# Mutating a minibinder against endoribonuclease YbeY

This site on YbeY, an endoribonuclease from Alphaproteobacteria, posed a problem of mixed chemistry. Aromatic and aliphatic side chains lay close to acidic ones, beside a loop rich in proline and small residues. Covering nonpolar surface is generally favorable, but stripping water from a nearby carboxylate is costly unless it receives a new polar partner.

Target sequence: MSVEIDVIIDSNLWQALPQADAIVRRAIAAAAIHSGSSKGTPEVAIMLTDDADIRILNRQWRKIDKATNVLSFPATPMPGAPAESLGDIAIAFETLQREASDEGKPFENHLSHLAVHGFLHLVGYDHENDEDAEEMESLERKVLADLDIPDPYFP

Starting minibinder, 70 residues: MEGMTKEELIREIEEGVERYIKYSPSRRLAEELREFLEEVKGFDKKELIKLLKEFEEALKEVEENPKAYV

Structure prediction before any mutation:
């Protein structure tokens, strides 16, 4: 499918990566191509934020008072809400940076992976069991391969 | 709801939107819902009662089962 992507920079930390807007747009567009078809042009918002803000979201939405790398918020049907909205993604700079460093990955590649991962949640993929996790990871590998990013799940 | 005026129904819907917006991670949805509130002022009482009922059901779902995935 094609999607309209709204990138929101919610933290000054992202000044360290001025190309982050372009990176996440490319990653989400690639993920959308591998996802099903849509009659319209669905919309997604991605917030490039930090640990402090994502901790607040995680506490509010999941009742877990700690930062995480990415959160996906699928659209809830509401009167007046756009029928074409897929929802929102939030990515935390410091957790992303720490994970990329710990795993020896380029920061930009890990950012792309988290953006793809977050988008797949918005379109209904999950990893609650081994079968669903394998399906989602297989699609992530395909999308990342199109972006020339090494498989994050195979040593 | 049968005993409520149109103005009281609109106020309840406005309050519901403001509660729902607290569960909206981005400003995009908040802007669209506030624009929708302007349309609501043109609804008749029957439409307002139906809408308030739908809003209350959606708010209950969001407040009791907020959906966020890692």
């Amino acid at each position: 499918m094609s999607v309209e992507i709204d990138v929101i920079i919610d933290s000054n930390l992202w000044q360290a990566l001025p190309q982050a807007d372009a990176i996440v747009r490319r990653a989400i567009a690639a993920a959308a191509i591998h996802s099903g078809s849509s009659k319209g042009t669905p919309e997604v918002a991605i917030m490039l934020t930090d640990d402090a803000d994502i901790r607040i979201l995680n506490r509010q939405w999941r009742k877990i008072d700690k930062a995480t790398n990415v959160l996906s918020f699928p659209a809830t049907p509401m009167p007046g809400a756009p029928a074409e909205s897929l929802g929102d993604i939030a990515i935390a700079f410091e957790t992303l940076q720490r994970e990329a460093s710990d795993e020896g990955k380029p920061f930009e590649n890990h950012l792309s992976h988290l953006a793809v991962h977050g988008f797949l949640h918005l379109v209904g993929y999950d990893h609650e069991n081994d079968e669903d996790a394998e399906e989602m990871e297989s699609l992530e590998r395909k999308v990342l391969a199109d972006l020339d990013i090494p498989d994050p799940y195979f040593p | 709801m049968e005993g409520m005026t149109k103005e009281e129904l609109i106020r309840e819907i406005e309050e519901g939107v403001e509660r729902y917006i607290k569960y909206s991670p981005s400003r995009r949805l908040a802007e669209e819902l506030r624009e929708f509130l302007e349309e609501v002022k043109g609804f008749d009482k029957k439409e307002l009662i139906k809408l308030l009922k739908e809003f209350e059901e959606a708010l209950k779902e969001v407040e009791e089962n907020p959906k966020a995935y890692v």

Every structure and binding outcome described here was predicted by computer, and none was measured. Each mutant was built from the current lead, the best design up to that point, and compared with it.

## Arg28Gln, Lys67Arg and Ala68Leu

In the starting binder, Arg28 of helix 2 formed a salt bridge with target Glu43. In the tail, Lys67 only grazed the target, while Ala68 rested against target Trp61, Arg62 and Phe73. Introducing Arg28Gln, Lys67Arg and Ala68Leu gave looser predicted binding. The complex could not be modelled reliably, so charge loss and crowding in the tail remained only possible explanations.

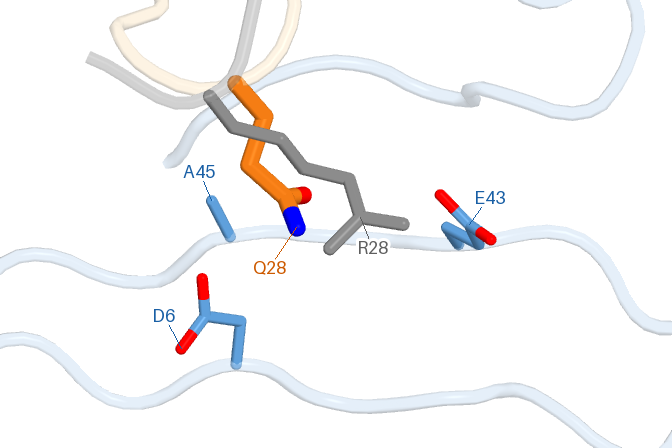
Arg28Gln overlaid on the earlier pose near target Asp6, Glu43 and Ala45, with the old side chain gray, the new one orange and target residues blue. Only one of the repeated predictions is pictured each time, with dashes for its possible hydrogen bonds; the text counts only contacts that most of the models share.

## Glu54Ala

Binder Glu54, in helix 3, brushed target Pro79. The computed verdict on Glu54Ala was an equivalent binder, and the mutation was not kept. Alanine made the same marginal contact, suggesting that the glutamate contributed little.

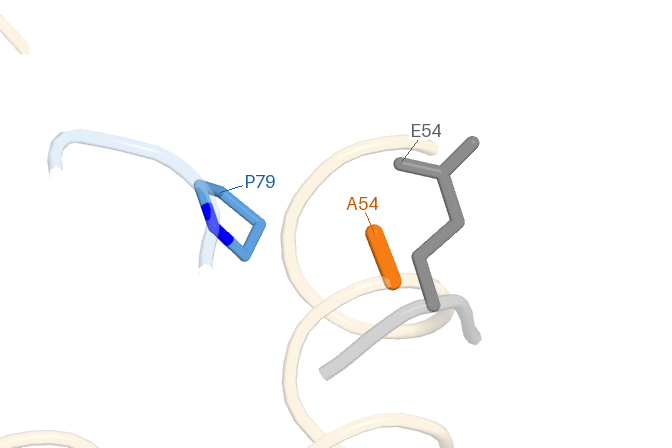
Glu54Ala beside target Pro79.

## Ser24Trp

Binder Ser24, in the loop after helix 1, lightly touched target Trp61. Ser24Trp was predicted to leave binding about as tight, and the current lead stood. The indole lay against target Trp61, Phe73, Pro74 and Ala75, but binder Ser26 lost its hydrogen bond to target Asp88. The gain and loss may have cancelled.

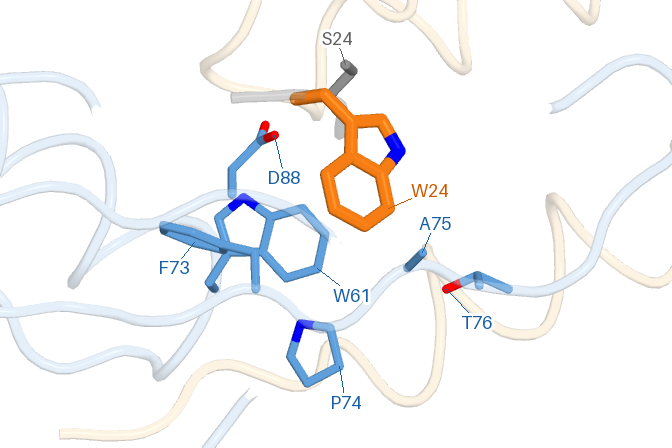
Ser24Trp among target Trp61, Phe73, Pro74, Ala75 and Asp88.

## Pro25Phe and Val62Leu

Binder Pro25, in the same loop, contacted target Met47, Trp61, Phe73 and Asp88, while Val62 in helix 3 met target Thr76. With Pro25Phe and Val62Leu introduced, predicted binding became far tighter, and this mutant became the current lead.

Phe25 settled against target Met47, Leu57, Phe73, Asp88, Ile89 and Ala90, and its backbone hydrogen-bonded to Asp88. Leu62 reached target Trp61 as well as Thr76. Binder Ser26 switched its hydrogen bond from target Asp88 to Glu43, and the binder's Arg27 backbone bonded to target Asp6. Target Glu43 lost both its salt bridge with binder Arg28 and its unfavorable closeness to binder Glu32.

Phenylalanine offers a broad nonpolar face and the backbone NH that proline lacks, plausibly suiting a hydrophobic patch beside a carboxylate. Because the mutations came together, neither could take sole credit.

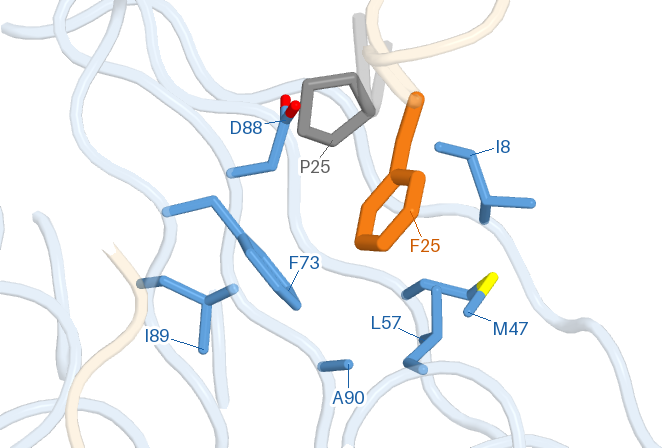
Pro25Phe, with the old binder overlaid on the new pose, among target Met47, Leu57, Phe73, Asp88, Ile89 and Ala90.

## Ser26Trp

Ser26 in the binder loop now hydrogen-bonded to target Glu43. For Ser26Trp, the predicted verdict was a greatly impaired binder. Tryptophan pressed against target Asp6, Glu43, Val44 and Ala45 without replacing that bond. Binder Ser24 also lost a hydrogen bond to target Asp88, and binder Glu32 again approached Glu43. The bulky ring probably disturbed a closely fitted polar arrangement.

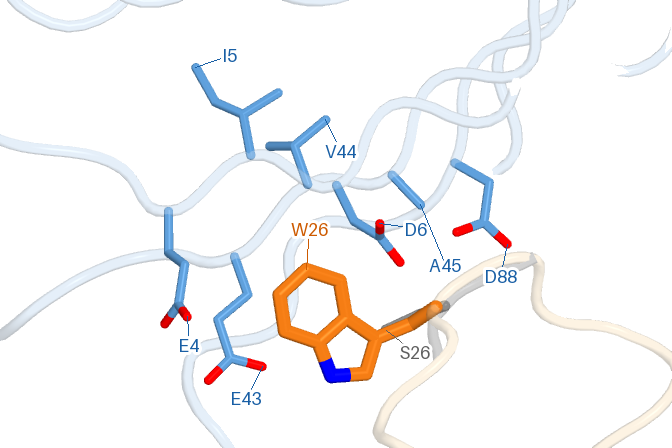
Ser26Trp near target Asp6, Glu43, Val44, Ala45 and Asp88.

## Ser26Arg

Ser26Arg replaced the same serine, the partner of target Glu43, with a long cation. It left the binder holding less tightly in the prediction. Arg26 touched target Ala45, hydrogen-bonded to Ser85 and formed a salt bridge with Asp88. Binder Arg28 regained its bridge to Glu43, but Phe25 lost contact with target Leu57. Both replacements suggested that a small hydrogen-bonding residue suited position 26, even when a larger one brought a complementary charge.

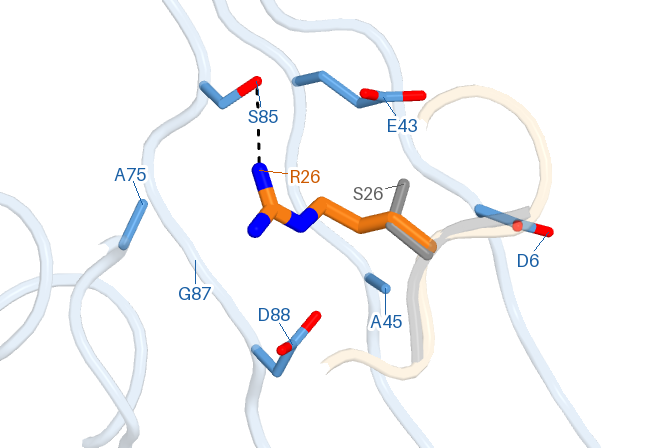
Ser26Arg near target Glu43, Ala45, Ser85 and Asp88.

## Val70Asn

The binder's terminal Val70 leaned on target Arg62, and its backbone hydrogen-bonded to target His117, His121 and His127. When Val70Asn was introduced, predicted binding held steady, so valine stayed. Asparagine traded the Arg62 contact for hydrogen bonds to target Thr68, Asn69 and the backbone of the target's own Val70. The histidine bonds persisted, so the backbone may have mattered more here than the side chain.

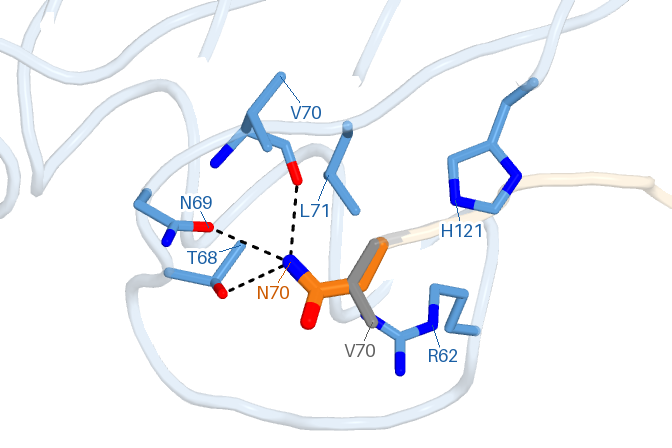
Binder Val70Asn beside target Arg62, Thr68, Asn69, Val70 and His121.

## Phe55Ala

Binder Phe55, in helix 3, lay against target Met78 and Pro79. The computed verdict on Phe55Ala was an improved binder, which became the current lead. Alanine kept only the Met78 contact, while binder Glu61 gained one with target Thr76. Removing the ring may have let the helix sit more comfortably against the target loop, although the contacts alone did not establish why.

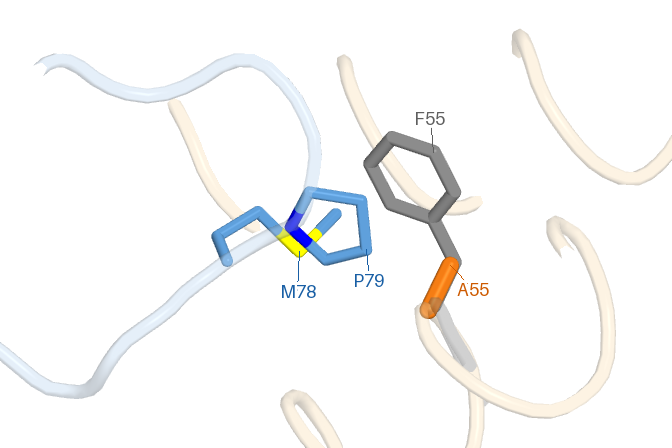
Phe55Ala beside target Met78 and Pro79.

## Leu33Val

Binder Leu33, in helix 2, covered target Gly80 and Ala81. Leu33Val was predicted to weaken binding and was set aside. Valine reached only Ala81, which gained contact with binder Tyr20 but lost binder Leu29. Glycine has no side chain to meet a partner halfway, so leucine's extra reach was probably useful.

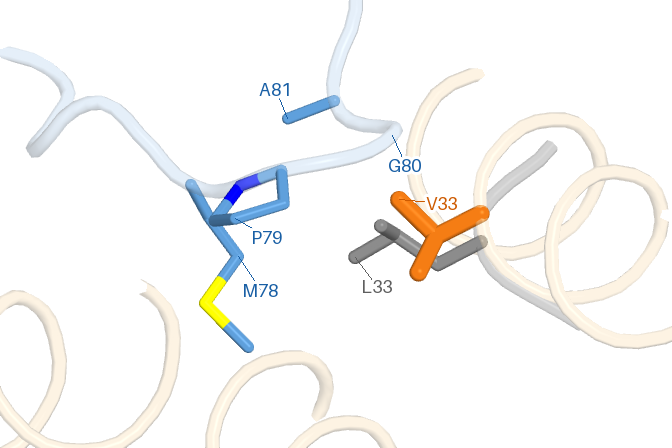
Leu33Val beside target Met78, Pro79, Gly80 and Ala81.

## Val17Leu

Binder Val17, in helix 1, contacted target Met78. Introducing Val17Leu produced steady predicted binding, leaving the current lead in place. Leucine still met Met78, now joined by binder Leu59, while binder Glu61 lost target Thr76. Packing seemed to have been redistributed without net benefit.

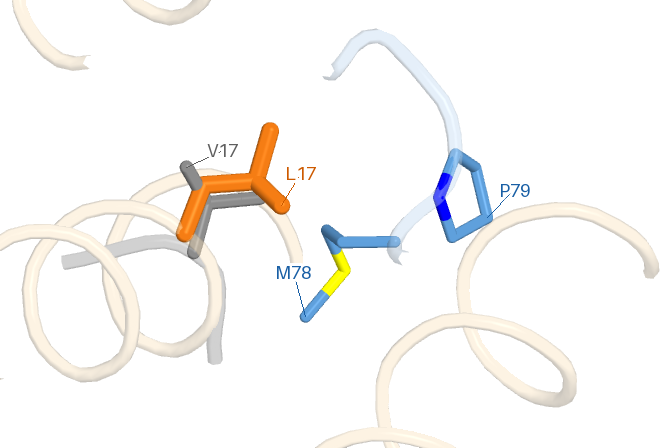
Val17Leu beside target Met78 and Pro79.

## Tyr23His, Ser24Arg and Pro66Arg

Binder Tyr23 in helix 1 and Pro66 in the tail both rested on target Trp61, and Ser24 hydrogen-bonded to target Asp88. For Tyr23His, Ser24Arg and Pro66Arg together, the predicted verdict was an improved binder, and all three were carried into the current lead.

Both arginines formed salt bridges with Asp88. Arg24 also touched target Ala75 and hydrogen-bonded to Ser85, Arg66 lay along target Trp61 and Phe73, and His23 retained the Trp61 contact. Binder Glu54, Ala55 and Ala68 lost packing against target Pro79, Met78 and Trp61, respectively. Pairing the carboxylate with positive charges plausibly outweighed those losses, though no mutation was tested alone.

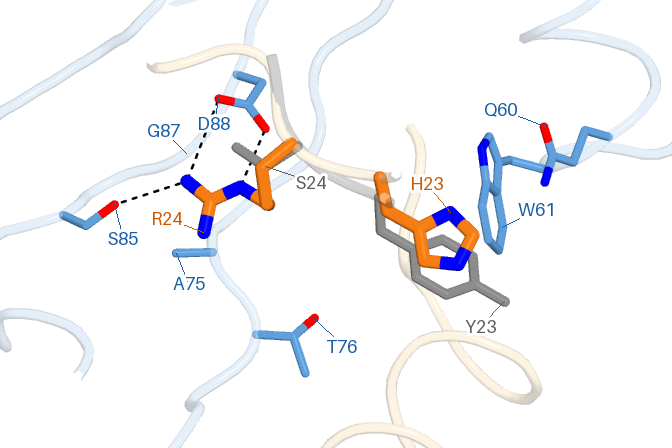
Ser24Arg and Tyr23His near target Trp61, Ala75, Ser85 and Asp88.

## Phe25His

In the current lead, Phe25 nestled against target Met47, Phe73, Asp88, Ile89 and Ala90. Phe25His left the modelled binding far weaker. Histidine kept Met47 and Asp88, including the backbone hydrogen bond, but lost the others, and binder Arg24 lost target Ala75. This single mutation isolated the side chain, implying that a smaller, more polar ring could not satisfy the hydrophobic patch.

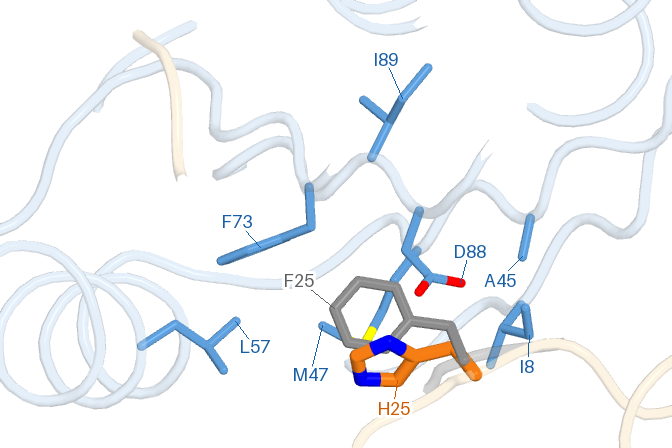
Phe25His among target Met47, Phe73, Asp88 and Ile89.

## Tyr20Gln and Arg66Ala

Binder Tyr20, in helix 1, contacted target Thr76 and Met78 and hydrogen-bonded to the Thr76 backbone. Binder Arg66 spanned target Trp61, Phe73 and Asp88. Introducing Tyr20Gln and Arg66Ala gave much looser predicted binding. No trustworthy bound arrangement emerged, so the lost aromatic ring, the lost charge or both could have been responsible.

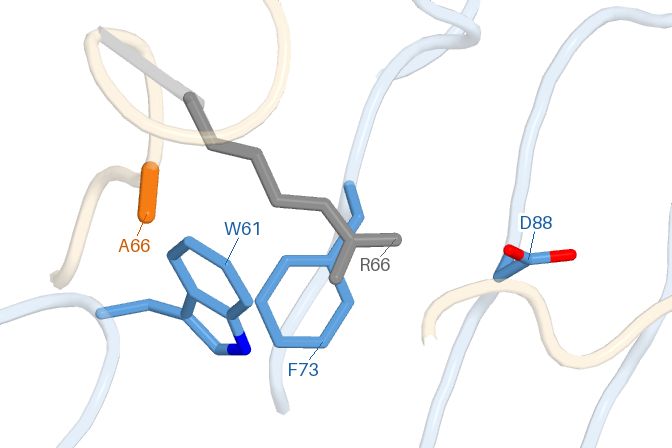
Arg66Ala overlaid on the earlier pose beside target Trp61, Phe73 and Asp88.

## Val17Tyr

Binder Val17 by now only skimmed target Met78. The computed verdict on Val17Tyr was an equivalent binder, and valine was retained. Tyrosine lay against Met78 and hydrogen-bonded to the backbone of target Pro79. As with leucine, extra size brought no clear benefit, perhaps because the new interactions merely repaid the cost of ordering and desolvating the side chain.

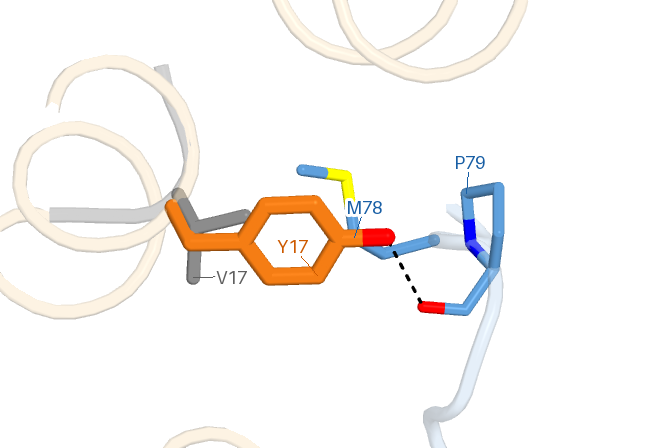
Val17Tyr beside target Met78 and Pro79.

## Phe25His and Leu62Tyr

Binder Phe25 occupied the patch around target Met47 and Phe73, while Leu62 touched target Trp61 and Thr76. Phe25His with Leu62Tyr was predicted to leave the binder holding far less tightly. Tyr62 kept leucine's partners, but His25 again lost target Phe73, Ile89 and Ala90, and binder Arg24 and Arg66 lost some packing. Histidine alone had caused a large predicted loss, so the tyrosine's effect remained unclear.

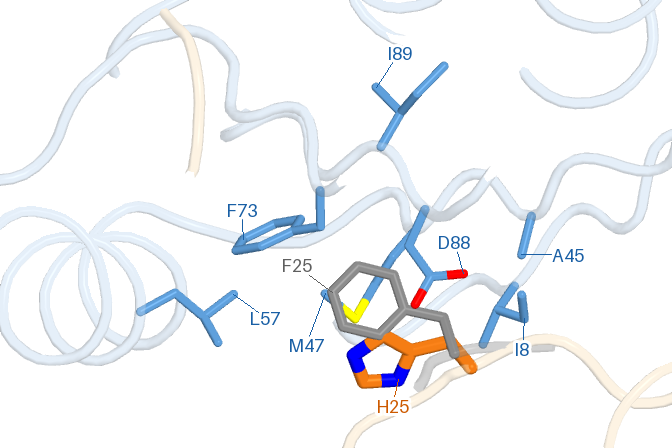
Phe25His in the double mutant, near target Met47, Phe73, Asp88 and Ile89.

## Arg24Asn, Arg66Met and Lys67Phe

Binder Arg24 and Arg66 both paired with target Asp88, while Lys67 grazed target Ser72, Phe73 and Pro74. With Arg24Asn, Arg66Met and Lys67Phe introduced, predicted binding became far looser. Asn24 scarcely reached Asp88, Met66 lay on target Gln60 and Trp61, and Phe67 made only glancing contact. Losing the salt bridges was the likeliest cause, although the individual effects could not be separated.

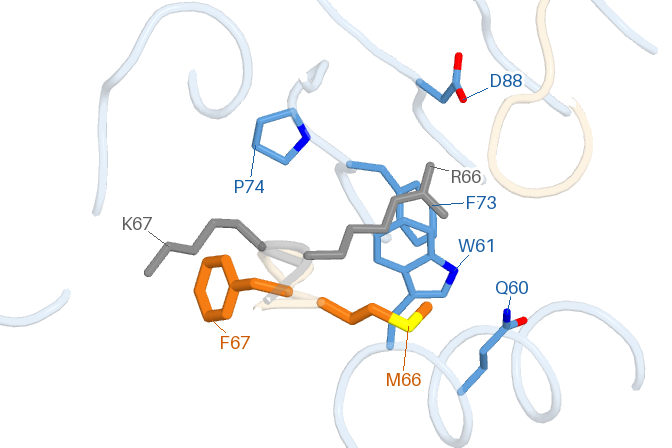
Arg66Met and Lys67Phe near target Gln60, Trp61, Phe73, Pro74 and Asp88.

## Leu29Gln and Glu32Arg

In binder helix 2, Leu29 covered target Ala81 and Pro82, and Glu32 also touched Pro82. The predicted verdict on Leu29Gln with Glu32Arg was a greatly impaired binder. Arg32 kept Pro82 and gained a salt bridge with target Glu43, but Gln29 hardly met the target, and binder Phe25 lost its backbone bond to target Asp88. The new ion pair apparently could not make up for these losses.

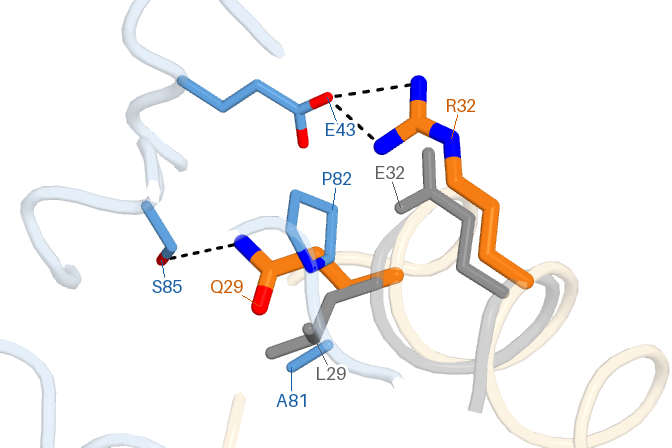
Leu29Gln and Glu32Arg near target Glu43, Ala81, Pro82 and Ser85.

## Phe25Asn and Phe36His

Binder Phe25 sat against the target's strands, and Phe36 in helix 2 covered target Pro79 and Gly80. Phe25Asn with Phe36His left computed binding much weaker. Asn25 retained only its backbone bond to target Asp88, His36 kept only Gly80, and binder Arg24, Leu29 and Leu33 each lost packing on the target loop. This fitted a need for nonpolar bulk at position 25, while the share due to His36 was unknown.

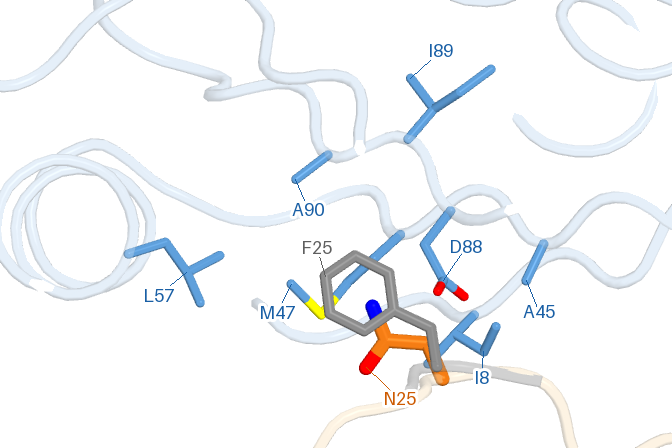
Phe25Asn among target Met47, Asp88, Ile89 and Ala90.

## The resulting design

The best design carried Tyr23His, Ser24Arg, Pro25Phe, Phe55Ala, Val62Leu and Pro66Arg. It was predicted to bind far more tightly than the starting binder, with a confidently modelled interface.

Final sequence: MEGMTKEELIREIEEGVERYIKHRFSRRLAEELREFLEEVKGFDKKELIKLLKEAEEALKELEENRKAYV

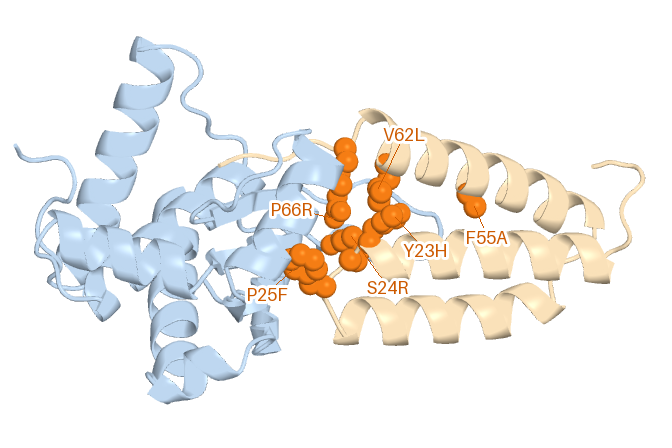
The final complex, with the target pale blue, the binder pale orange and side chains that differ from the start shown as orange spheres.

## What this target wanted from a binder

The predictions favored phenylalanine at binder position 25, with its ring against target Met47, Phe73, Ile89 and Ala90 and its backbone bonded to Asp88. Around it they favored a small serine at 26, facing target Glu43, and arginines at 24 and 66 to pair with Asp88, although the evidence for those arginines came from combined mutations.

Along the target loop from Thr76 to Pro82, the models preferred leucine to valine at binder position 33 and alanine to phenylalanine at 55. Binder Tyr20, Leu29, Phe36 and Leu62 supplied further packing, though none was tested alone. The tail bonded through its backbone to target Ser72 and the histidines, and binder positions 17, 54 and 70 tolerated the replacements tried.

The predictions disfavored smaller polar residues at 25, bulky ones at 26, and combinations that removed the arginines at 24 or 66 or made the loop-facing hydrophobic residues polar. Added hydrogen bonds and salt bridges were not enough to improve predicted binding, and each had to be weighed against the contacts lost with it.